The target was a SirA family protein from Actinomycetota, and the sequence used may be a single domain of it. The binder was a nanobody (VHH) of 125 residues.

Target sequence: MTDNVLTVDCSGLSCPEPALAAKKALTSTKSGIVEVLVDSTTSRDNVLRAGKRACWAGEALERDEGGFRVVFRK

Starting nanobody: QVQLQESGGGLVQAGGSLRLSCAASGRTSSIANAGWFRQAPGKEREFVATIYLKTGRTYYTDSVKGRFTISRDNAKNTVYLQMNSLKPDDTAVYYCAAADLNLTPESFQRYADYWGQGTQVTVSS

Predicted complex (target, then binder):
């Protein structure tokens, strides 16, 4: 089984860059899995909000190395 | 909208060095991530090196670590691959690629937005 996962690395990026990157990735992807890596709870929440506005269901997971991985499925 | 042109390939003896260049033209302000991939005859295209253009963070495949260096000149919209201590196994067509998002190397290979035409590197023993 092949999963088509697009992973965008927003580590080291400041507001509003993670949410803008998430919006761009989600609007350019028709379906599948999109992951966004962020460093802060603020970026996590802004990325989740961008996903909701783009009609993607999302959830955030803590990364073992710190920060968050926000996962969207459609 | 974005064109990538590789240069600097050629024939070199094992142990030698080459420097590849990738010049971007067109709407280059959107480019966030650049990299080099290579494809040897009969093999799938593989990741060599990537760089996040804003931060300078780099990634390398294991077989080239310590021998290859990716770098950038943002003012010239150009990315370089310095290849030292070349081996016959490095023989391949080398492709420049770019993306409008910072992608992990695995995602870059699948989701790059722009590709160059490739430049041949041949390493003789």
């Amino acid at each position: 089984m092949t999963d088509n996962v697009l992973t965008v690395d927003c580590s080291g990026l400041s507001c509003p860059e993670p949410a803008l990157a998430a919006k761009k990735a989600l609007t350019s992807t028709k379906s599948g899995i999109v992951e966004v890596l962020v460093d802060s709870t603020t970026s996590r929440d802004n990325v989740l909000r961008a996903g909701k506005r783009a009609c993607w269901a999302g959830e955030a997971l803590e990364r073992d190395e710190g920060g968050f991985r926000v996962v969207f499925r459609k | 909208q974005v064109q990538l042109q590789e240069s600097g390939g050629g024939l070199v003896q094992a142990g030698g060095s080459l420097r590849l260049s990738c010049a971007a033209s067109g709407r280059t302000s959107s480019i966030a991530n650049a990299g080099w991939f290579r494809q040897a005859p009969g093999k799938e295209r593989e990741f060599v090196a990537t760089i996040y253009l804003k931060t300078g963070r780099t990634y390398y495949t294991d077989s080239v670590k310590g021998r290859f260096t990716i770098s950038r000149d943002n003012a010239k919209n150009t990315v370089y691959l310095q290849m030292n201590s070349l081996k016959p196994d490095d023989t391949a067509v080398y492709y420049c690629a770019a993306a409008d998002l910072n992608l992990t190397p695995e995602s870059f290979q699948r989701y790059a937005d722009y590709w160059g035409q490739g430049t041949q590197v041949t390493v003789s023993s």

The site comprised a strand running from target Val5 to Asp9, the loops at either end, and a helix bearing Glu17, Ala21, Lys24 and Ala25. The nanobody's CDR3 lay along the strand, where its Asn102 and Thr104 made backbone-to-backbone hydrogen bonds with target Asp9 and Thr7, while its Leu101 reached the helix. From CDR2, Tyr52 hydrogen-bonded to target Asp9, and Lys54 formed a salt bridge with target Glu17.

All structures and binding outcomes described here were computed, not measured. Residues are numbered sequentially along each chain, not by an antibody scheme. Each mutant was built on and compared with the reference, meaning the best design up to that point, initially the starting nanobody.

## Mutant 1: positions 102 and 107

Asn102→Ser + Ser107→Thr came out behind in the prediction. In CDR3, Ser102 kept the backbone pairing with target Asp9 and added a hydrogen bond to that residue's backbone. Thr107, however, leaned on target Leu6 and gave up the hydrogen bonds Ser107 had made to the backbone of target Val5 and Thr7. The salt bridge from binder Asp100 to target Lys24 also disappeared. These losses may have outweighed new CDR2 contacts with target Ser11 and Leu13, but neither mutation could be blamed individually.

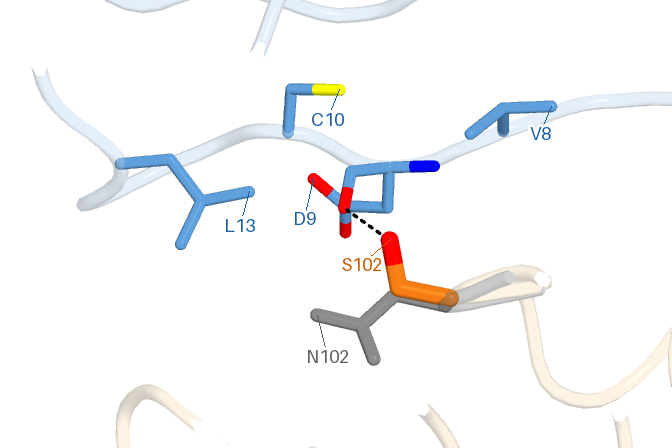
Asn102→Ser near target Val8, Asp9, Cys10 and Leu13, with the old side chain in gray, the new one in orange and target residues in blue. Dashes in these pictures mark polar contacts in a single prediction; only those that persist from model to model count as bonds in the text.

## Mutant 2: position 104

With Thr104→Val, computed binding went up. Valine has nearly the shape of threonine, with a methyl in place of the hydroxyl, and it kept both the backbone pairing and the side-chain contact with target Thr7. No new contact explained the gain, and binder Leu103 even lost touch with target Val8. This mutant became the reference.

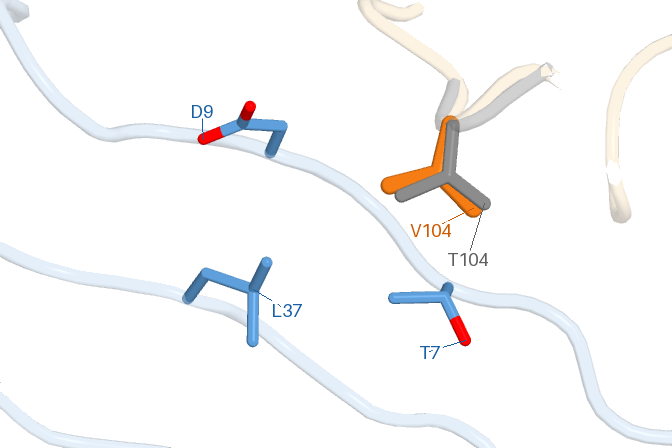
Thr104→Val beside target Thr7, Asp9 and Leu37.

## Mutant 3: positions 52 and 55

Tyr52→Lys + Thr55→Ile, both in CDR2, was predicted to bind better. Tyr52 had offered target Asp9 a neutral hydrogen bond. The flexible, positively charged lysine formed a salt bridge with it, and also hydrogen-bonded to target Ser11 and to the backbone of both residues. Thr55 had only grazed target Leu13, whereas the larger, nonpolar isoleucine settled against Gly12 and Leu13.

Either change could plausibly have helped, and together they prevailed despite the loss of the salt bridge between binder Asp100 and target Lys24. Both were carried forward.

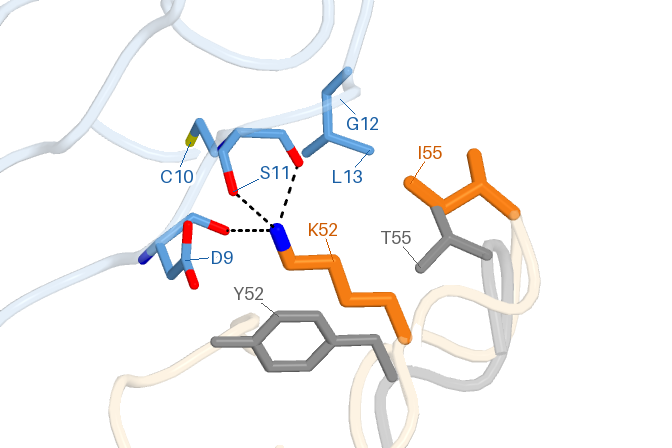
Tyr52→Lys + Thr55→Ile with the target segment from Asp9 to Leu13.

## Mutant 4: position 55

Ile55→Val was expected to reduce affinity sharply. Valine is only one carbon shorter than isoleucine, yet it scarcely reached target Gly12 and Leu13. Binder Leu103 also slipped away from target Val8. The likely lesson was that nonpolar character alone was not enough at position 55, and that the side chain had to fit the surface of this loop. Ile55 stayed.

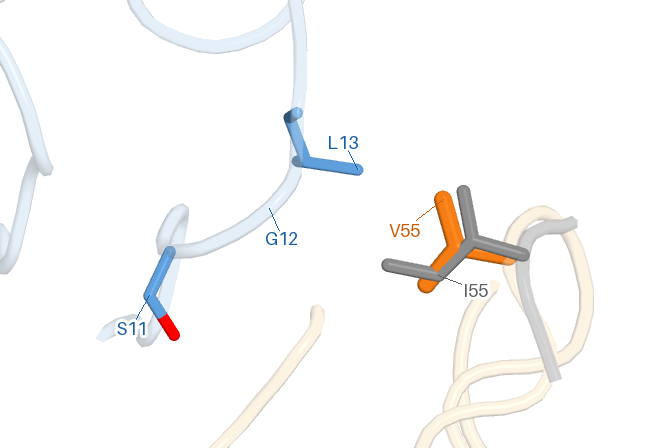
Ile55→Val next to target Ser11, Gly12 and Leu13.

## Mutant 5: positions 103 and 107

Predicted affinity decreased steeply with Leu103→Arg + Ser107→Thr. In the reference, Leu103 rested against target Val8 and Ser107 hydrogen-bonded to the backbone of target Thr7. The mutant could not be placed on the target with confidence, so its contacts could not be read. A charged arginine would be a poor match for the nonpolar Val8, although Thr107 may have contributed too.

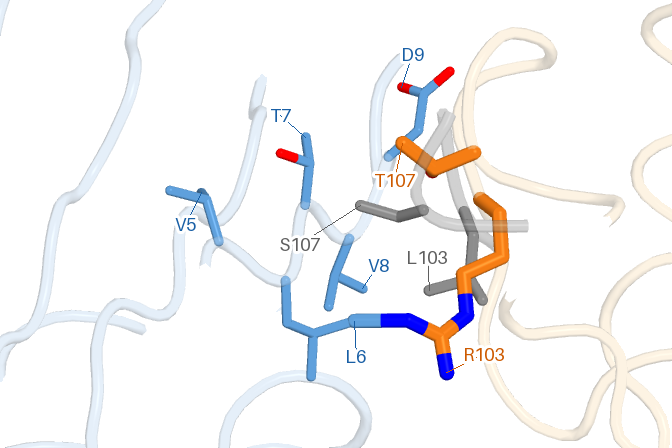
Leu103→Arg + Ser107→Thr along the target strand from Val5 to Asp9.

## Mutant 6: positions 100 and 111

Asp100→Leu + Tyr111→Asn came out ahead in the prediction. The contacts of these CDR3 positions hardly changed: Leu100 only brushed target Lys24, as Asp100 had, and Asn111 took over the tyrosine's contact with target Leu6. Elsewhere, binder Val104 gained a contact with target Asp9, and binder Arg110 lost its hydrogen bond to target Asn4.

Since Asp100 no longer had a salt bridge, its charge was perhaps dispensable, but the contacts gave no clear reason for the gain. The pair entered the reference.

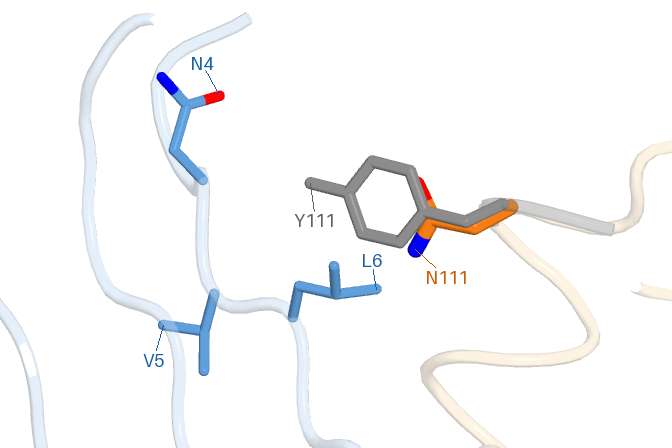
Tyr111→Asn near target Asn4, Val5 and Leu6.

## Mutant 7: position 103

Leu103→Ile was predicted to bind much worse. Leucine had touched both Leu6 and Val8 on the target strand, but isoleucine touched only Leu6, and binder Lys54 lost its packing against target Glu17. Isoleucine branches closer to the backbone than leucine does, which may have spoiled the fit. The missing Val8 contact was probably not the whole story, since mutant 2 had also lost it and still improved.

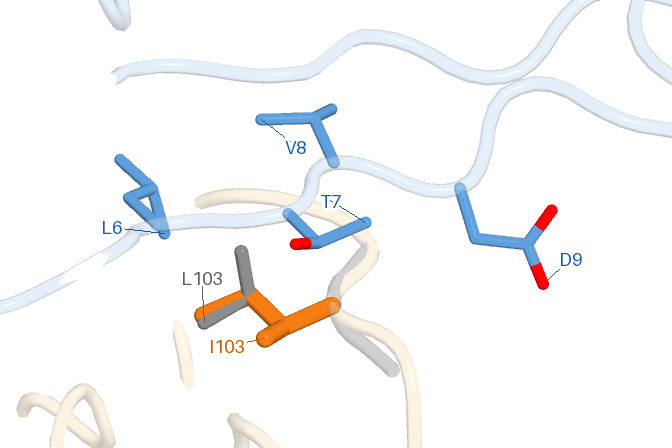
Leu103→Ile facing target Leu6, Thr7, Val8 and Asp9.

## Mutant 8: positions 55 and 107

Computed binding went far down with Ile55→Ser + Ser107→Leu, and no reliable bound arrangement emerged. Serine is too small and polar to imitate Ile55 against target Gly12 and Leu13, while leucine lacks the hydroxyl that Ser107 could offer the backbone of target Thr7. Either change, or both, might have caused the drop.

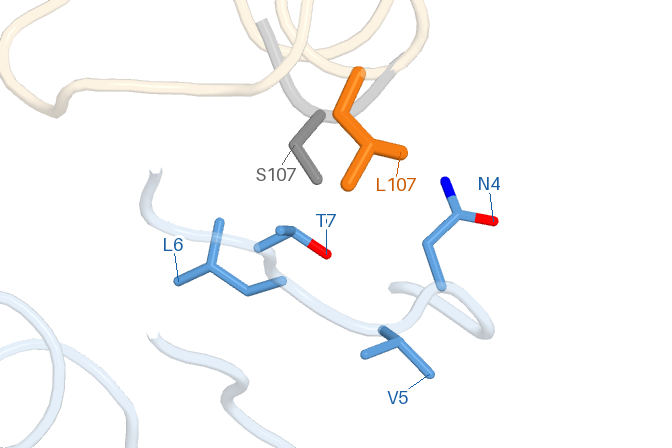
Ser107→Leu beside target Asn4, Val5, Leu6 and Thr7.

## Mutant 9: positions 59 and 111

Tyr59→Trp + Asn111→Gly fell far behind in the prediction. In the reference, Tyr59 of CDR2 hydrogen-bonded to target Asp9 and Ser11. Tryptophan, bulkier and without the hydroxyl, found no stable contact with the target. Gly111, having no side chain, kept only a marginal contact with target Leu6. Both CDRs thus gave something up, and their shares of the loss could not be separated.

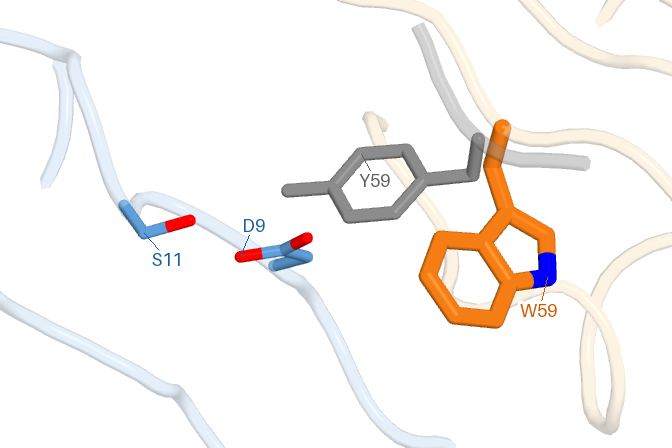
Tyr59→Trp with target Asp9 and Ser11.

## Mutant 10: positions 55 and 59

For Ile55→Leu + Tyr59→Glu, predicted affinity decreased greatly. Leu55 still lay against target Gly12 and Leu13. Glu59, however, replaced the tyrosine's hydrogen bonds with a negative charge close to the negative target Asp9, and binder Lys52 lost its hydrogen bonds to target Asp9 and Ser11. Repulsion that disturbed this polar network was a plausible cause, though leucine was never tested alone.

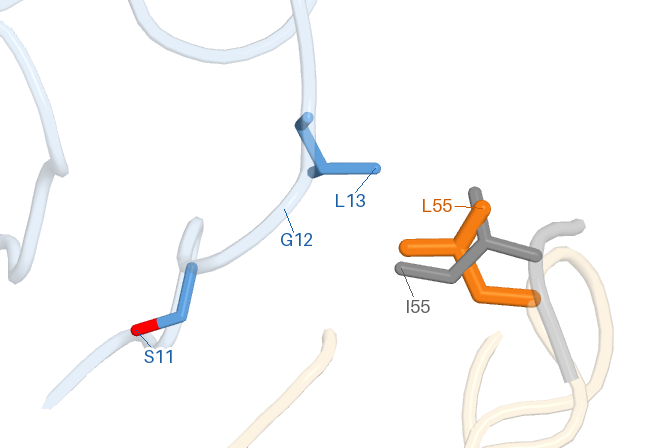
Ile55→Leu against target Ser11, Gly12 and Leu13.

## Mutant 11: positions 55 and 104

Ile55→Thr + Val104→Thr, which restored two starting residues, was expected to reduce affinity substantially. Thr55 lost target Gly12 and barely reached Leu13. Thr104 kept its interactions with target Thr7 but no longer touched Asp9. Binder Arg57 also lost a hydrogen bond to target Ser11, and binder Leu101 drew away from target Ala21. New contacts from binder Ser107 and Asn111 to the target strand evidently did not compensate.

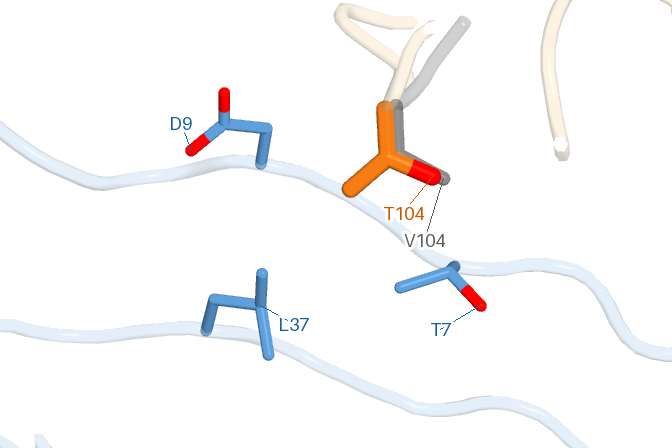
Val104→Thr near target Thr7, Asp9 and Leu37.

## Mutant 12: position 104

Val104→Thr alone left computed binding about the same, and the reference kept its valine. Threonine again held the backbone pairing with target Thr7 and lost the contact with Asp9, while binder Ser107 moved into contact with Thr7.

The comparison with mutant 11 pointed to Ile55→Thr as the main source of that large drop. It also suggested that the advantage of valine in mutant 2 depended on the surrounding sequence.

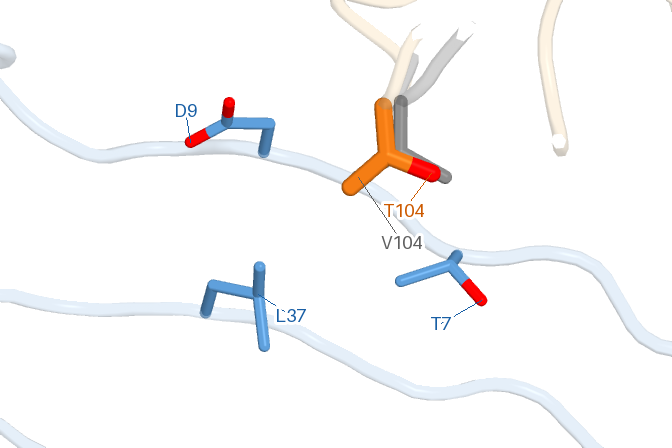
Val104→Thr as a single mutation, with target Thr7, Asp9 and Leu37.

## Mutant 13: positions 103 and 107

The combination Leu103→Met + Ser107→Thr was predicted to bind worse. Methionine, like isoleucine before it, touched target Leu6 but not Val8. This time Thr107 kept the hydrogen bond to the backbone of target Thr7 and nestled against Leu6 and Thr7, while binder Asn111 lost its contact with Leu6. Methionine may have fitted less well than leucine, or the added methyl at 107 may have shifted its neighbors.

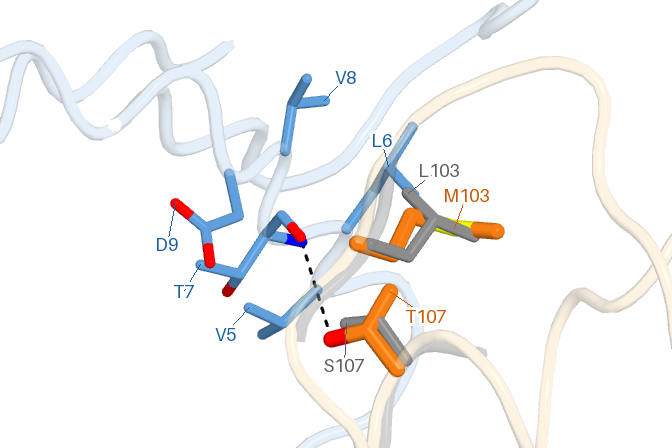
Leu103→Met + Ser107→Thr alongside the target strand from Val5 to Asp9.

## Mutant 14: position 102

With Asn102→Trp, computed binding went down by a wide margin. The backbone pairing with target Asp9 survived, and the large ring added contacts with target Leu13 and Ala21, so the contacts did not explain the loss. The ring may have been awkward to accommodate between the target's loop and helix. Touching more of the target did not guarantee a better prediction.

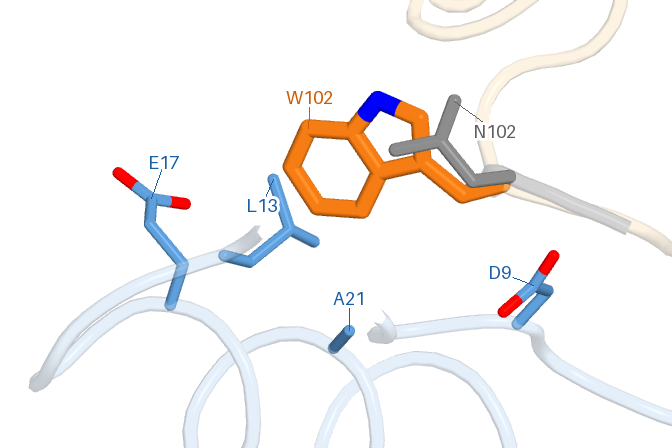
Asn102→Trp among target Asp9, Leu13, Glu17 and Ala21.

## Mutant 15: positions 52 and 102

Lys52→Gly + Asn102→His came out well behind in the prediction. Glycine surrendered the lysine's salt bridge and hydrogen bonds at target Asp9 and Ser11, and binder Tyr59 lost its bond to Ser11 too. His102 kept the backbone pairing with Asp9 and touched target Leu13, while binder Leu101 lost contact with target Ala21. Dismantling the polar network was probably costly, but a ring at 102 may also have hurt.

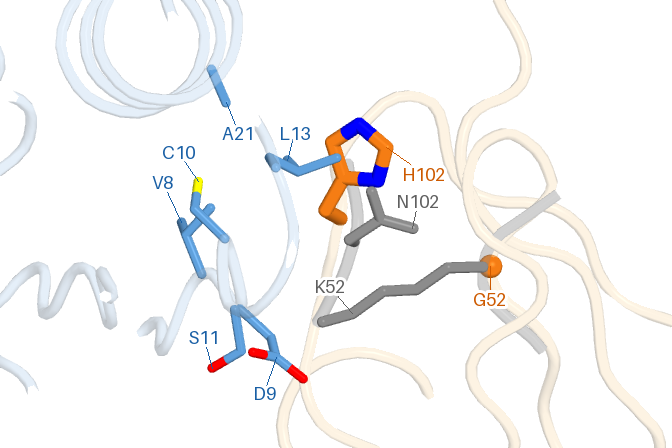
Lys52→Gly + Asn102→His around target Asp9, Ser11, Leu13 and Ala21.

## Mutant 16: positions 59 and 102

Tyr59→Pro + Asn102→Arg was expected to reduce affinity severely, and the modelled complex was too uncertain to interpret. Proline cannot supply the hydrogen bonds Tyr59 made to target Asp9 and Ser11, and it may have distorted the binder's backbone. Arginine placed another large side chain where Asn102 had paired with Asp9. Either could have been responsible.

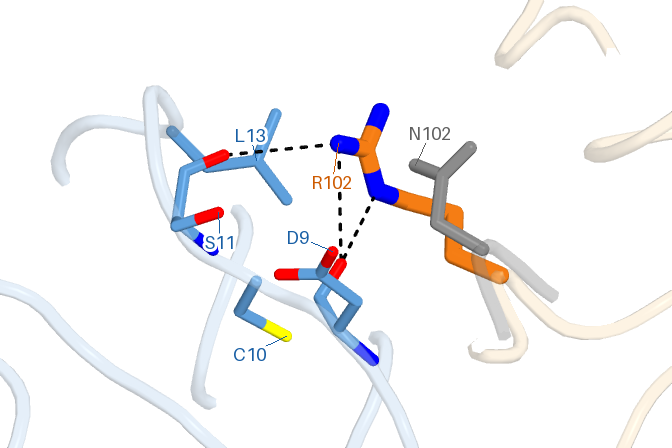
Asn102→Arg near target Asp9, Cys10, Ser11 and Leu13.

## The final design

The best design overall was mutant 6, which carried Tyr52→Lys + Thr55→Ile + Asp100→Leu + Thr104→Val + Tyr111→Asn. It was predicted to bind far better than the starting nanobody, with a confidently modelled interface.

Final nanobody: QVQLQESGGGLVQAGGSLRLSCAASGRTSSIANAGWFRQAPGKEREFVATIKLKIGRTYYTDSVKGRFTISRDNAKNTVYLQMNSLKPDDTAVYYCAAALLNLVPESFQRNADYWGQGTQVTVSS

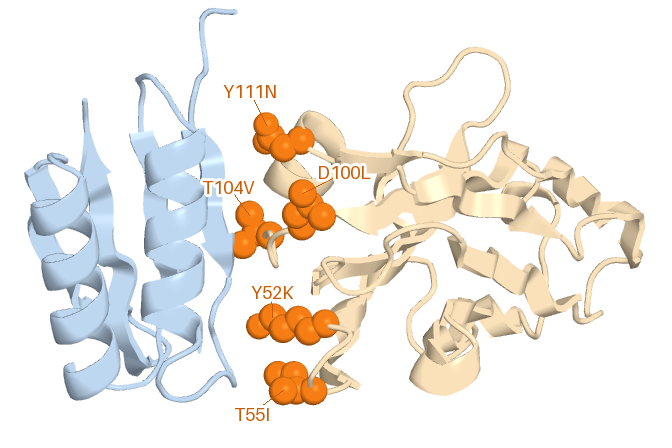
The final complex, with the target in pale blue, the binder in pale orange and the side chains that differ from the start as orange spheres.

## What the target asked of a binder

At target Asp9 and Ser11, the predictions favored a positive charge and hydrogen-bond donors, supplied by binder Lys52, Tyr59 and Arg57. Beside them, target Gly12 and Leu13 called for a nonpolar side chain of sufficient reach, and Ile55 clearly outdid valine and threonine.

Along the target strand, the favored design paired the backbone of binder positions 102 and 104 with Asp9 and Thr7. It had a compact asparagine at 102, leucine at 103 against target Leu6 and Val8, and a small serine at 107 bonding to the backbone of Thr7. Either valine or threonine served at 104 in the final setting. Binder Leu101 and Lys54 held the target helix through nonpolar contact and a salt bridge to Glu17, though neither was varied.

The predictions argued against shortening Ile55, swapping Leu103 even for its isomer, or putting a bulky residue at 102. With less certainty, because these mutations came only in pairs, they also disfavored removing Lys52 or Tyr59, enlarging Ser107, and bringing a negative charge near target Asp9.